# Substitutions in a minibinder against an XRE family helix-turn-helix regulator

The target is a helix-turn-helix domain XRE family transcriptional regulator.

Target sequence: MNVGDRIKDLRIKKKLTQSDMAKKIGTGRANYAHMENNRVEIKHEFLQAIAKELDVSTDYLLGNSNSTVSDAHDLKKFLDQNMILFDGIPLTEEEISRIKGYLDALISRGGK

Starting binder sequence: SDEESEEEESRRTGRLRIQMYNHLSPDLLREIFRILQDVARDFERENGVTISIRLEGNTFYIPINSAALALELVARMIAAIKAFLARNQ

Here is the predicted structure of the unmutated complex.
């Protein structure tokens, strides 16, 4: 599958229109449609924004990973809904980054 | 009494705390508790530590003293909670 095909599949699963995505990532609908249809090279800034909105890694969109879910986005959603405290203090960005590293390692070791 | 103060200090020495949202039913919280206990058992075996998890209200209190191990344990617990909740849509 090409990058645009993965983006389109994920967008449809989230019930978002091309106009919705274009608005969210800061581009015109026609330019976004070219990205989905593999007619243009997707600039890194747009690829990062698309990955964020679709809750996957840029590596997944590029076909460099078998995981369909960005661990960073998953962890942030969990922390928005639930609170984790260490010594009575919410996790720092450094601690969150370390937890993300452990999550990535768990996925790799699971072979899935 | 001094016993009550010691229990409060023990609760405060649960250095890692996971506070779940109030919208979770008591049944779901109990199932999550069981899952976290299983995660803790594997973690104890692998790392040579003792972990006695407490659930009070919507908050899990986890008495782990190593900051590095705490972050690894949190990662495992988050993964297990998310997998469980995904199955119980």

All structures and binding outcomes described here are computed predictions, not measurements.

## Round 1: L71R, I81T and K82R

Together, L71R, I81T and K82R probably impair binding severely, so the starting design remains the baseline. All three lie in binder helix 3, where L71 rests against target E95, R98, I99 and Y102, I81 against target F78, and K82 against target D74 and F78. The variant has no reliable pose. Making two hydrophobic contact residues polar is a plausible cause, especially with R71 near the like charge of target R98.

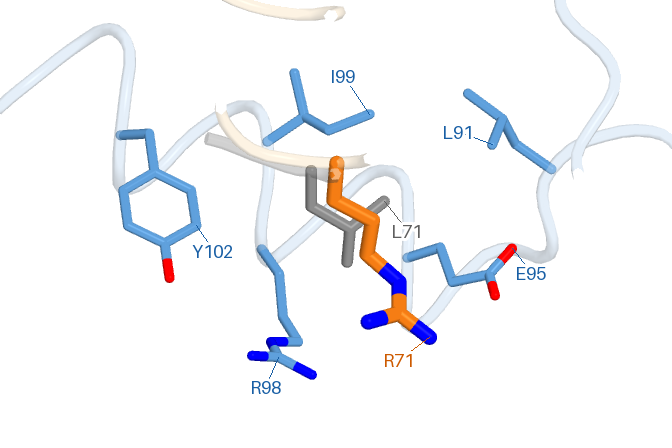
L71R overlaid on the earlier pose near target E95, R98, I99 and Y102, with the old side chain gray, the new one orange and target residues blue. Dashes in these pictures mark polar contacts in a single prediction; only those that persist from model to model count as bonds in the text.

## Round 2: R17D and A75E

The short version for R17D with A75E: likely much worse binding. In the baseline, R17 of binder strand 1 forms a backbone hydrogen bond with target L85 and leans on its side chain, while A75 of helix 3 meets target Y102 and L103. The variant cannot be placed with confidence. Both substitutions bring a carboxylate to a largely nonpolar surface, which may cost hydration with little in return.

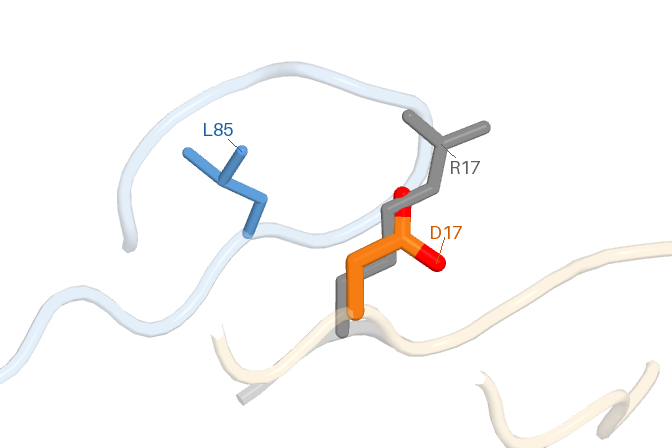
R17D overlaid on the earlier pose, beside target L85.

## Round 3: I64L and E72S

The I64L/E72S variant is predicted to engage the target less strongly than the baseline does. Binder I64, in strand 3, only grazes target F86, whereas E72, in helix 3, lies against target Y102. No dependable pose emerges. Serine may be too short to cover the tyrosine ring, although altered packing around position 64 could also contribute.

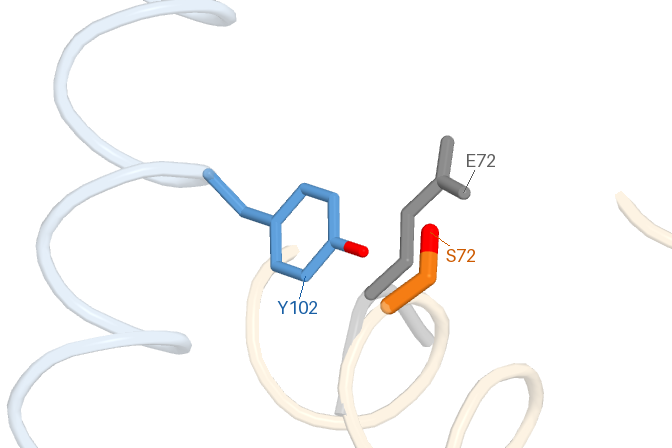
E72S overlaid on the earlier pose, beside target Y102.

## Round 4: R15W and I81V

The predicted effect of R15W and I81V on binding is strongly detrimental. Binder R15, in strand 1, touches target F86 and holds target D87 through a backbone hydrogen bond and a salt bridge. Tryptophan cannot form that salt bridge, and valine offers target F78 one carbon fewer than I81 does. With the variant's pose uncertain, either explanation remains tentative.

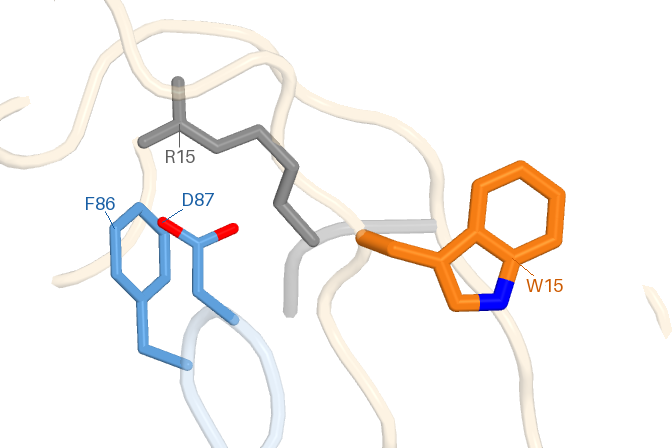
R15W overlaid on the earlier pose, near target F86 and D87.

## Round 5: R17T and K82M

With R17T and K82M, the modelled interaction is reinforced, and this variant becomes the baseline. Binder T17 keeps the backbone hydrogen bond to target L85 but gives up the packing against it. M82 contacts target D74 and F78, as the lysine did. Elsewhere, binder A75 gains target I99 and binder I78 gains target L75, while binder A67 leaves target F86.

Threonine favors strands, and uncharged methionine should suit an aromatic neighbor, so either substitution could account for the gain.

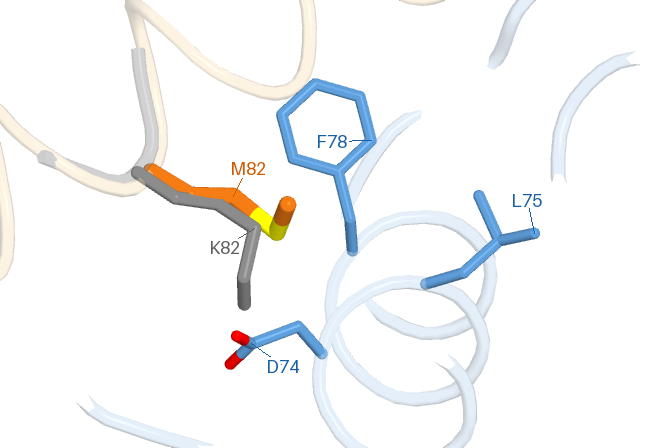
K82M near target D74, L75 and F78, with the old binder overlaid on the new pose.

## Round 6: M20N and A75I

Next to the baseline, the M20N/A75I variant is expected to bind far worse. Binder M20, in the loop after strand 1, lies against target N82, and A75 fits against target I99, Y102 and L103. The variant lacks a trustworthy pose. Although isoleucine is hydrophobic, its branched side chain may crowd a site that alanine already fills. Losing the methionine could matter too.

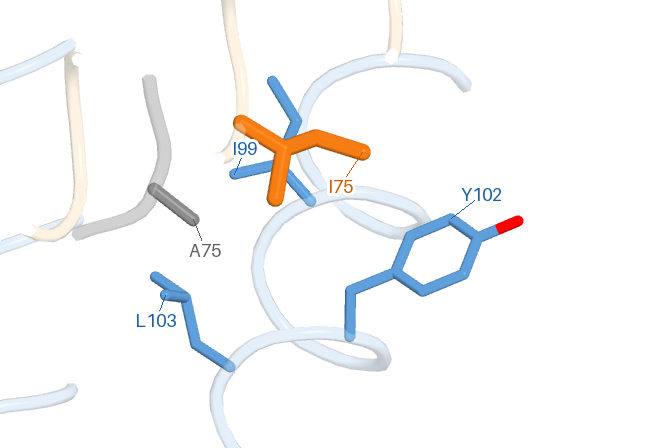
A75I beside target I99, Y102 and L103.

## Round 7: T17E, Q19W and L71D

T17E, Q19W and L71D together probably impair binding. In binder strand 1, E17 and W19 retain their backbone hydrogen bonds to target L85 and M83, respectively. Both add packing on L85, and W19 also on M83. Binder D71 forms a salt bridge with target R98 and touches Y102, but loses the leucine's contacts with E95 and I99.

Binder V74 and A75 also part from target I84 and I99, respectively, and binder T13 loses its hydrogen bond to target D87. The new salt bridge seems a poor exchange for hydrophobic packing along helix 3.

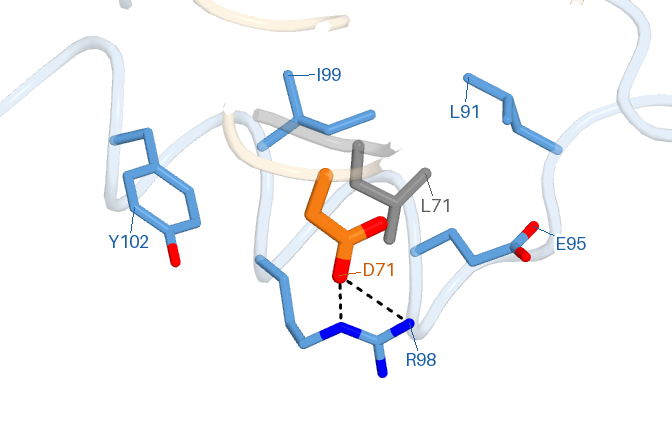
L71D among target L91, E95, R98, I99 and Y102.

## Round 8: A70W and M82Y

In brief, for A70W with M82Y: likely worse binding. In binder helix 3, W70 extends the alanine's contact with target F86 to L91 and E95, while Y82 keeps target D74 and F78. The pose shifts, however. Binder I64 reaches target F86 as binder L16 leaves it, and the bond from binder T13 to target D87 disappears. The larger rings may make room for themselves by displacing the binder.

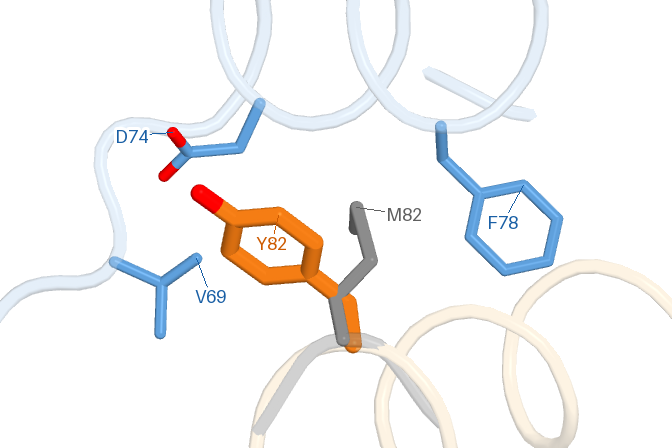
M82Y near target D74 and F78, with the old binder overlaid on the new pose.

## Round 9: G14S and R15Y

The G14S/R15Y variant is predicted to engage the target about as strongly as the baseline, which is retained. In binder strand 1, S14 hydrogen-bonds to target D87, as the glycine backbone did, and adds packing on target F86. Y15 preserves the backbone bonds to D87 without the arginine's packing. Binder A67 regains F86, and binder T13 loses its bond to D87. These changes appear to cancel, suggesting that arginine is not essential at position 15 in this background.

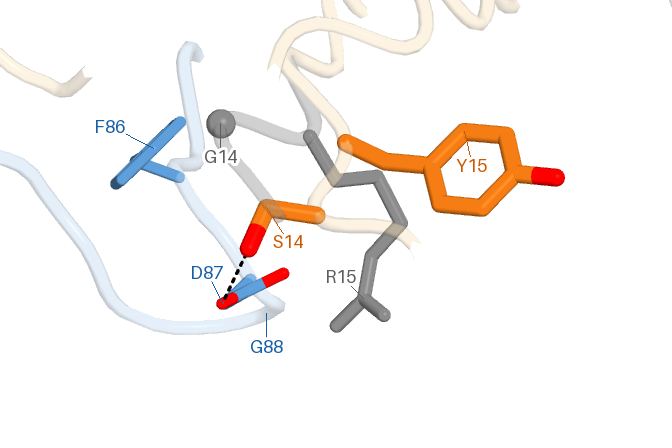
G14S and R15Y beside target F86, D87 and G88.

## Round 10: G14A and A79L

The computed effect of G14A and A79L is strongly favorable, and both enter the baseline. Binder A14 trades the glycine's backbone bond to target D87 for packing on F86. In helix 3, A79 scarcely reaches target L103 and L106, whereas L79 settles against L106. Binder T17 gains contact with target L85, and binder T13 loses its bond to D87.

Leucine plausibly fills a hydrophobic gap, and alanine may stiffen the strand. Since S14 also reached F86 in a round with no net gain, L79 is the likelier contributor, though neither is tested alone.

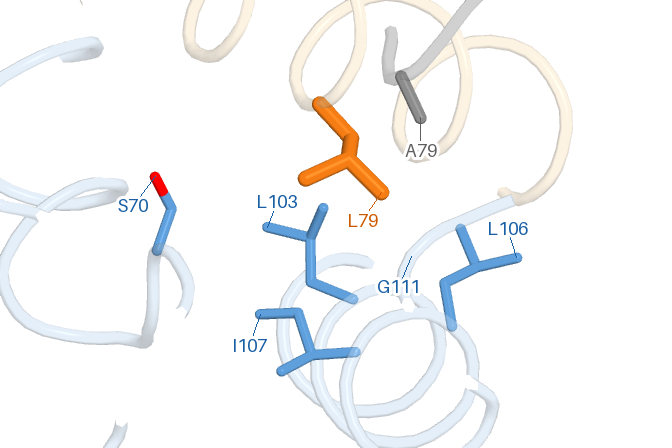
A79L near target L103, L106 and I107.

## Round 11: L16A and R87Y

With L16A and R87Y, the predicted interaction is severely undermined. Binder A16 still touches target F86, and binder position 87, in helix 3, makes no lasting target contact with either residue.

The surroundings rearrange. Binder A14 and T17 lose target F86 and L85, respectively, and the salt bridge to target D87 passes from binder R12 to R15. Binder I18 gains target I84, and binder V74 gains F86. Removing most of the leucine may loosen strand 1, but the contacts do not clearly explain so large a loss.

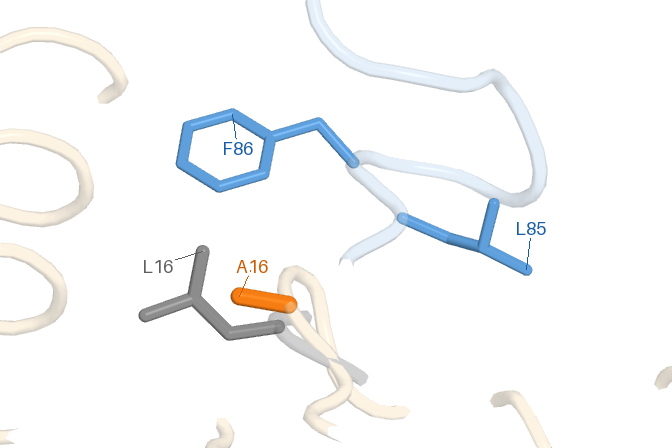
L16A beside target L85 and F86.

## Round 12: E72R and R76L

Compared with the baseline, the E72R/R76L variant is expected to bind worse. Both helix 3 positions keep their partners, target Y102 for binder residue 72 and target L106 for residue 76, so the contacts do not explain the decline. One possibility is that E72 and R76, a helical turn apart, stabilize the binder through a charge pair that the substitutions remove.

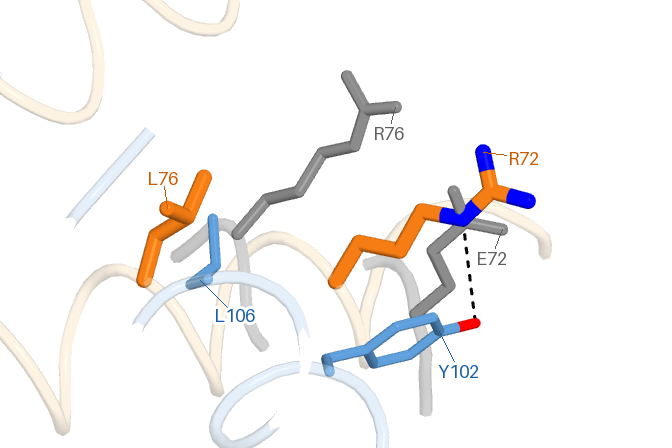
E72R and R76L beside target Y102 and L106.

## Round 13: A14Y, E72M and A75I

A14Y, E72M and A75I together probably weaken binding greatly. In the baseline, binder A14 contacts target F86, E72 contacts target Y102, and A75 contacts target I99, Y102 and L103. The variant yields no credible pose. A75I is shared with round 6, which strengthens the suspicion of crowding at this position, although a tyrosine at 14 could also be too bulky.

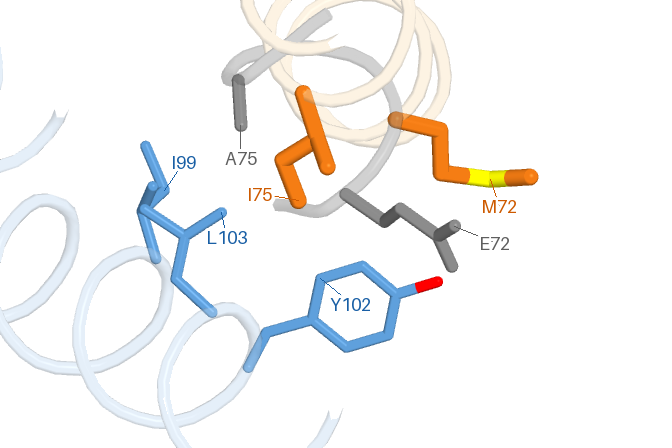
A75I and E72M near target I99, Y102 and L103.

## Round 14: P63E, V74L and A83E

The summary for P63E, V74L and A83E: likely better binding, and all three join the baseline. In binder helix 3, L74 keeps the valine's contacts with target I84 and I99 and also reaches L91. Binder L79 gains target L103. Positions 63, in strand 3, and 83, in helix 3, have no persistent target contact before or after.

The longer reach of leucine into a hydrophobic pocket is the most direct explanation, though the glutamates might help through folding or overall charge.

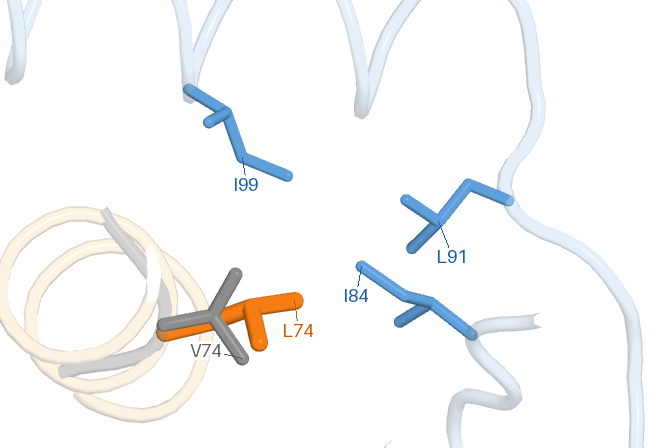
V74L among target I84, L91 and I99.

## Round 15: N22Q and D27E

The N22Q/D27E variant is predicted to engage the target about as strongly as the baseline, and is not carried forward. Each substitution adds one methylene, in a binder loop and in helix 2, respectively, and neither position contacts the target consistently. Binder L79 loses its contact with target I107 at no evident cost.

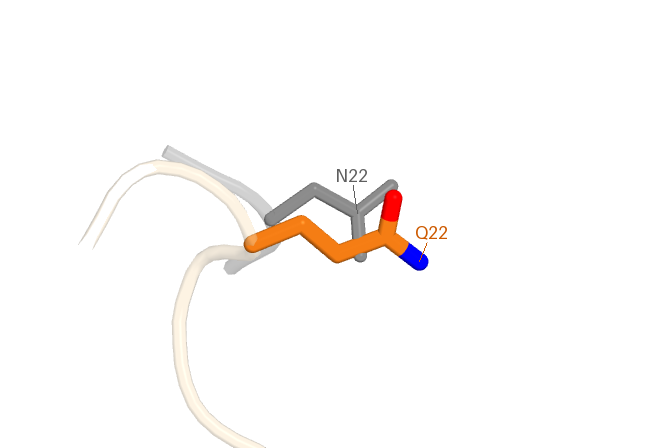
N22Q, with no target residue close enough to be drawn.

## Round 16: Q19S, L74I and A75L

The modelled effect of Q19S, L74I and A75L is detrimental. Binder S19 keeps the backbone bond to target M83 but no longer packs against it, and I74 retains target I84 and I99 but loses L91. Binder L75 adds the target's own L75 to the alanine's three partners.

Binder R76 and L79 both lose target L106, and binder T17 loses its packing on target L85. New contacts from binder I18 to target F78 and from binder Y21 to target N82 and M83 apparently fail to compensate. Extra bulk at 75 may lift the helix away from L106.

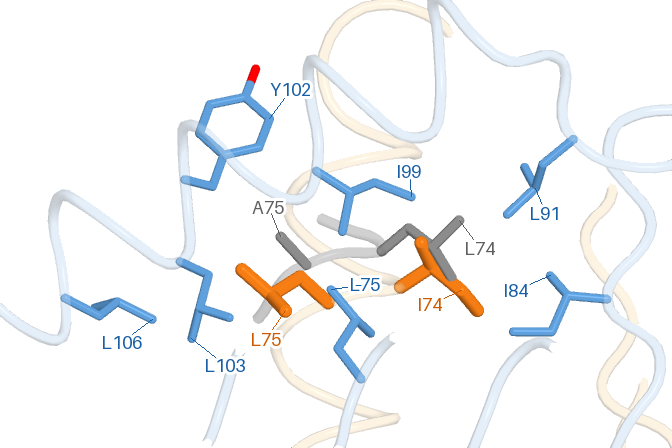
L74I and A75L among target L75, I84, L91, I99, Y102, L103 and L106.

## Round 17: R15K, Q19N and A75R

With R15K, Q19N and A75R, the computed interaction is greatly weakened. Binder K15 and N19 preserve the existing contacts with target D87 and M83, respectively. R75 keeps target I99 and Y102 but loses L103. Along helix 3, binder E72, R76 and L79 lose target Y102, L106 and I107, respectively, while M82 gains target L75. With the losses clustered around it, a long, charged R75 in a tight nonpolar site is the leading suspect.

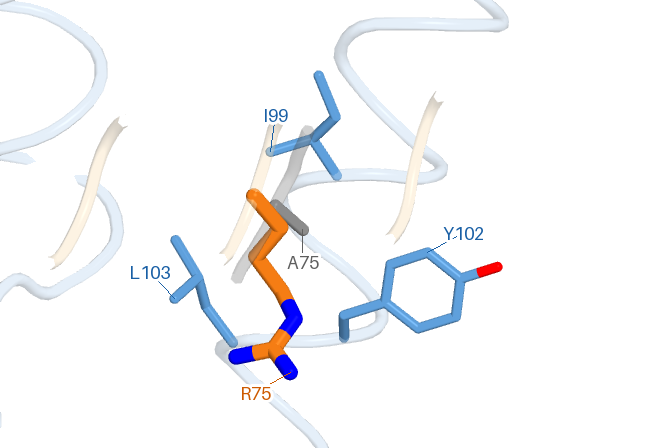
A75R beside target I99, Y102 and L103.

## What the target favors

The best design comes from round 14 and carries G14A, R17T, P63E, V74L, A79L, K82M and A83E. It has a confidently modelled interface and is predicted to bind far better than the starting design.

Final binder sequence: SDEESEEEESRRTARLTIQMYNHLSPDLLREIFRILQDVARDFERENGVTISIRLEGNTFYIEINSAALALELLARMILAIMEFLARNQ

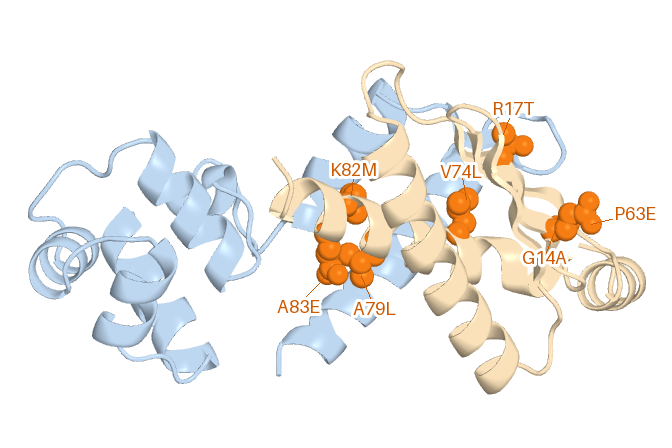
The final complex, with the target pale blue, the binder pale orange and side chains that differ from the start shown as orange spheres.

The predictions favor a binder that pairs a strand with the target and lays a helix across its hydrophobic surface. Binder positions 15, 17 and 19 supply backbone hydrogen bonds to target D87, L85 and M83, which survive several side-chain changes. Binder A14, L16 and A70 surround target F86, and binder R12 adds a salt bridge to target D87.

On helix 3, the favored side chains are mostly aliphatic and matched to the available space: leucine at 71 against target I99, at 74 against I84, L91 and I99, and at 79 against L103, L106 and I107. Binder I78, I81 and M82 cover target F78, while binder E72 and R76 are best retained beside target Y102 and L106.

Position 75 appears to need a small residue, as every variant replacing its alanine fares worse. The predictions also discourage charge at 71, large rings at 70 and 82, and smaller side chains at 16 and 81. Because substitutions are always tested in groups, each of these single-position preferences remains an inference.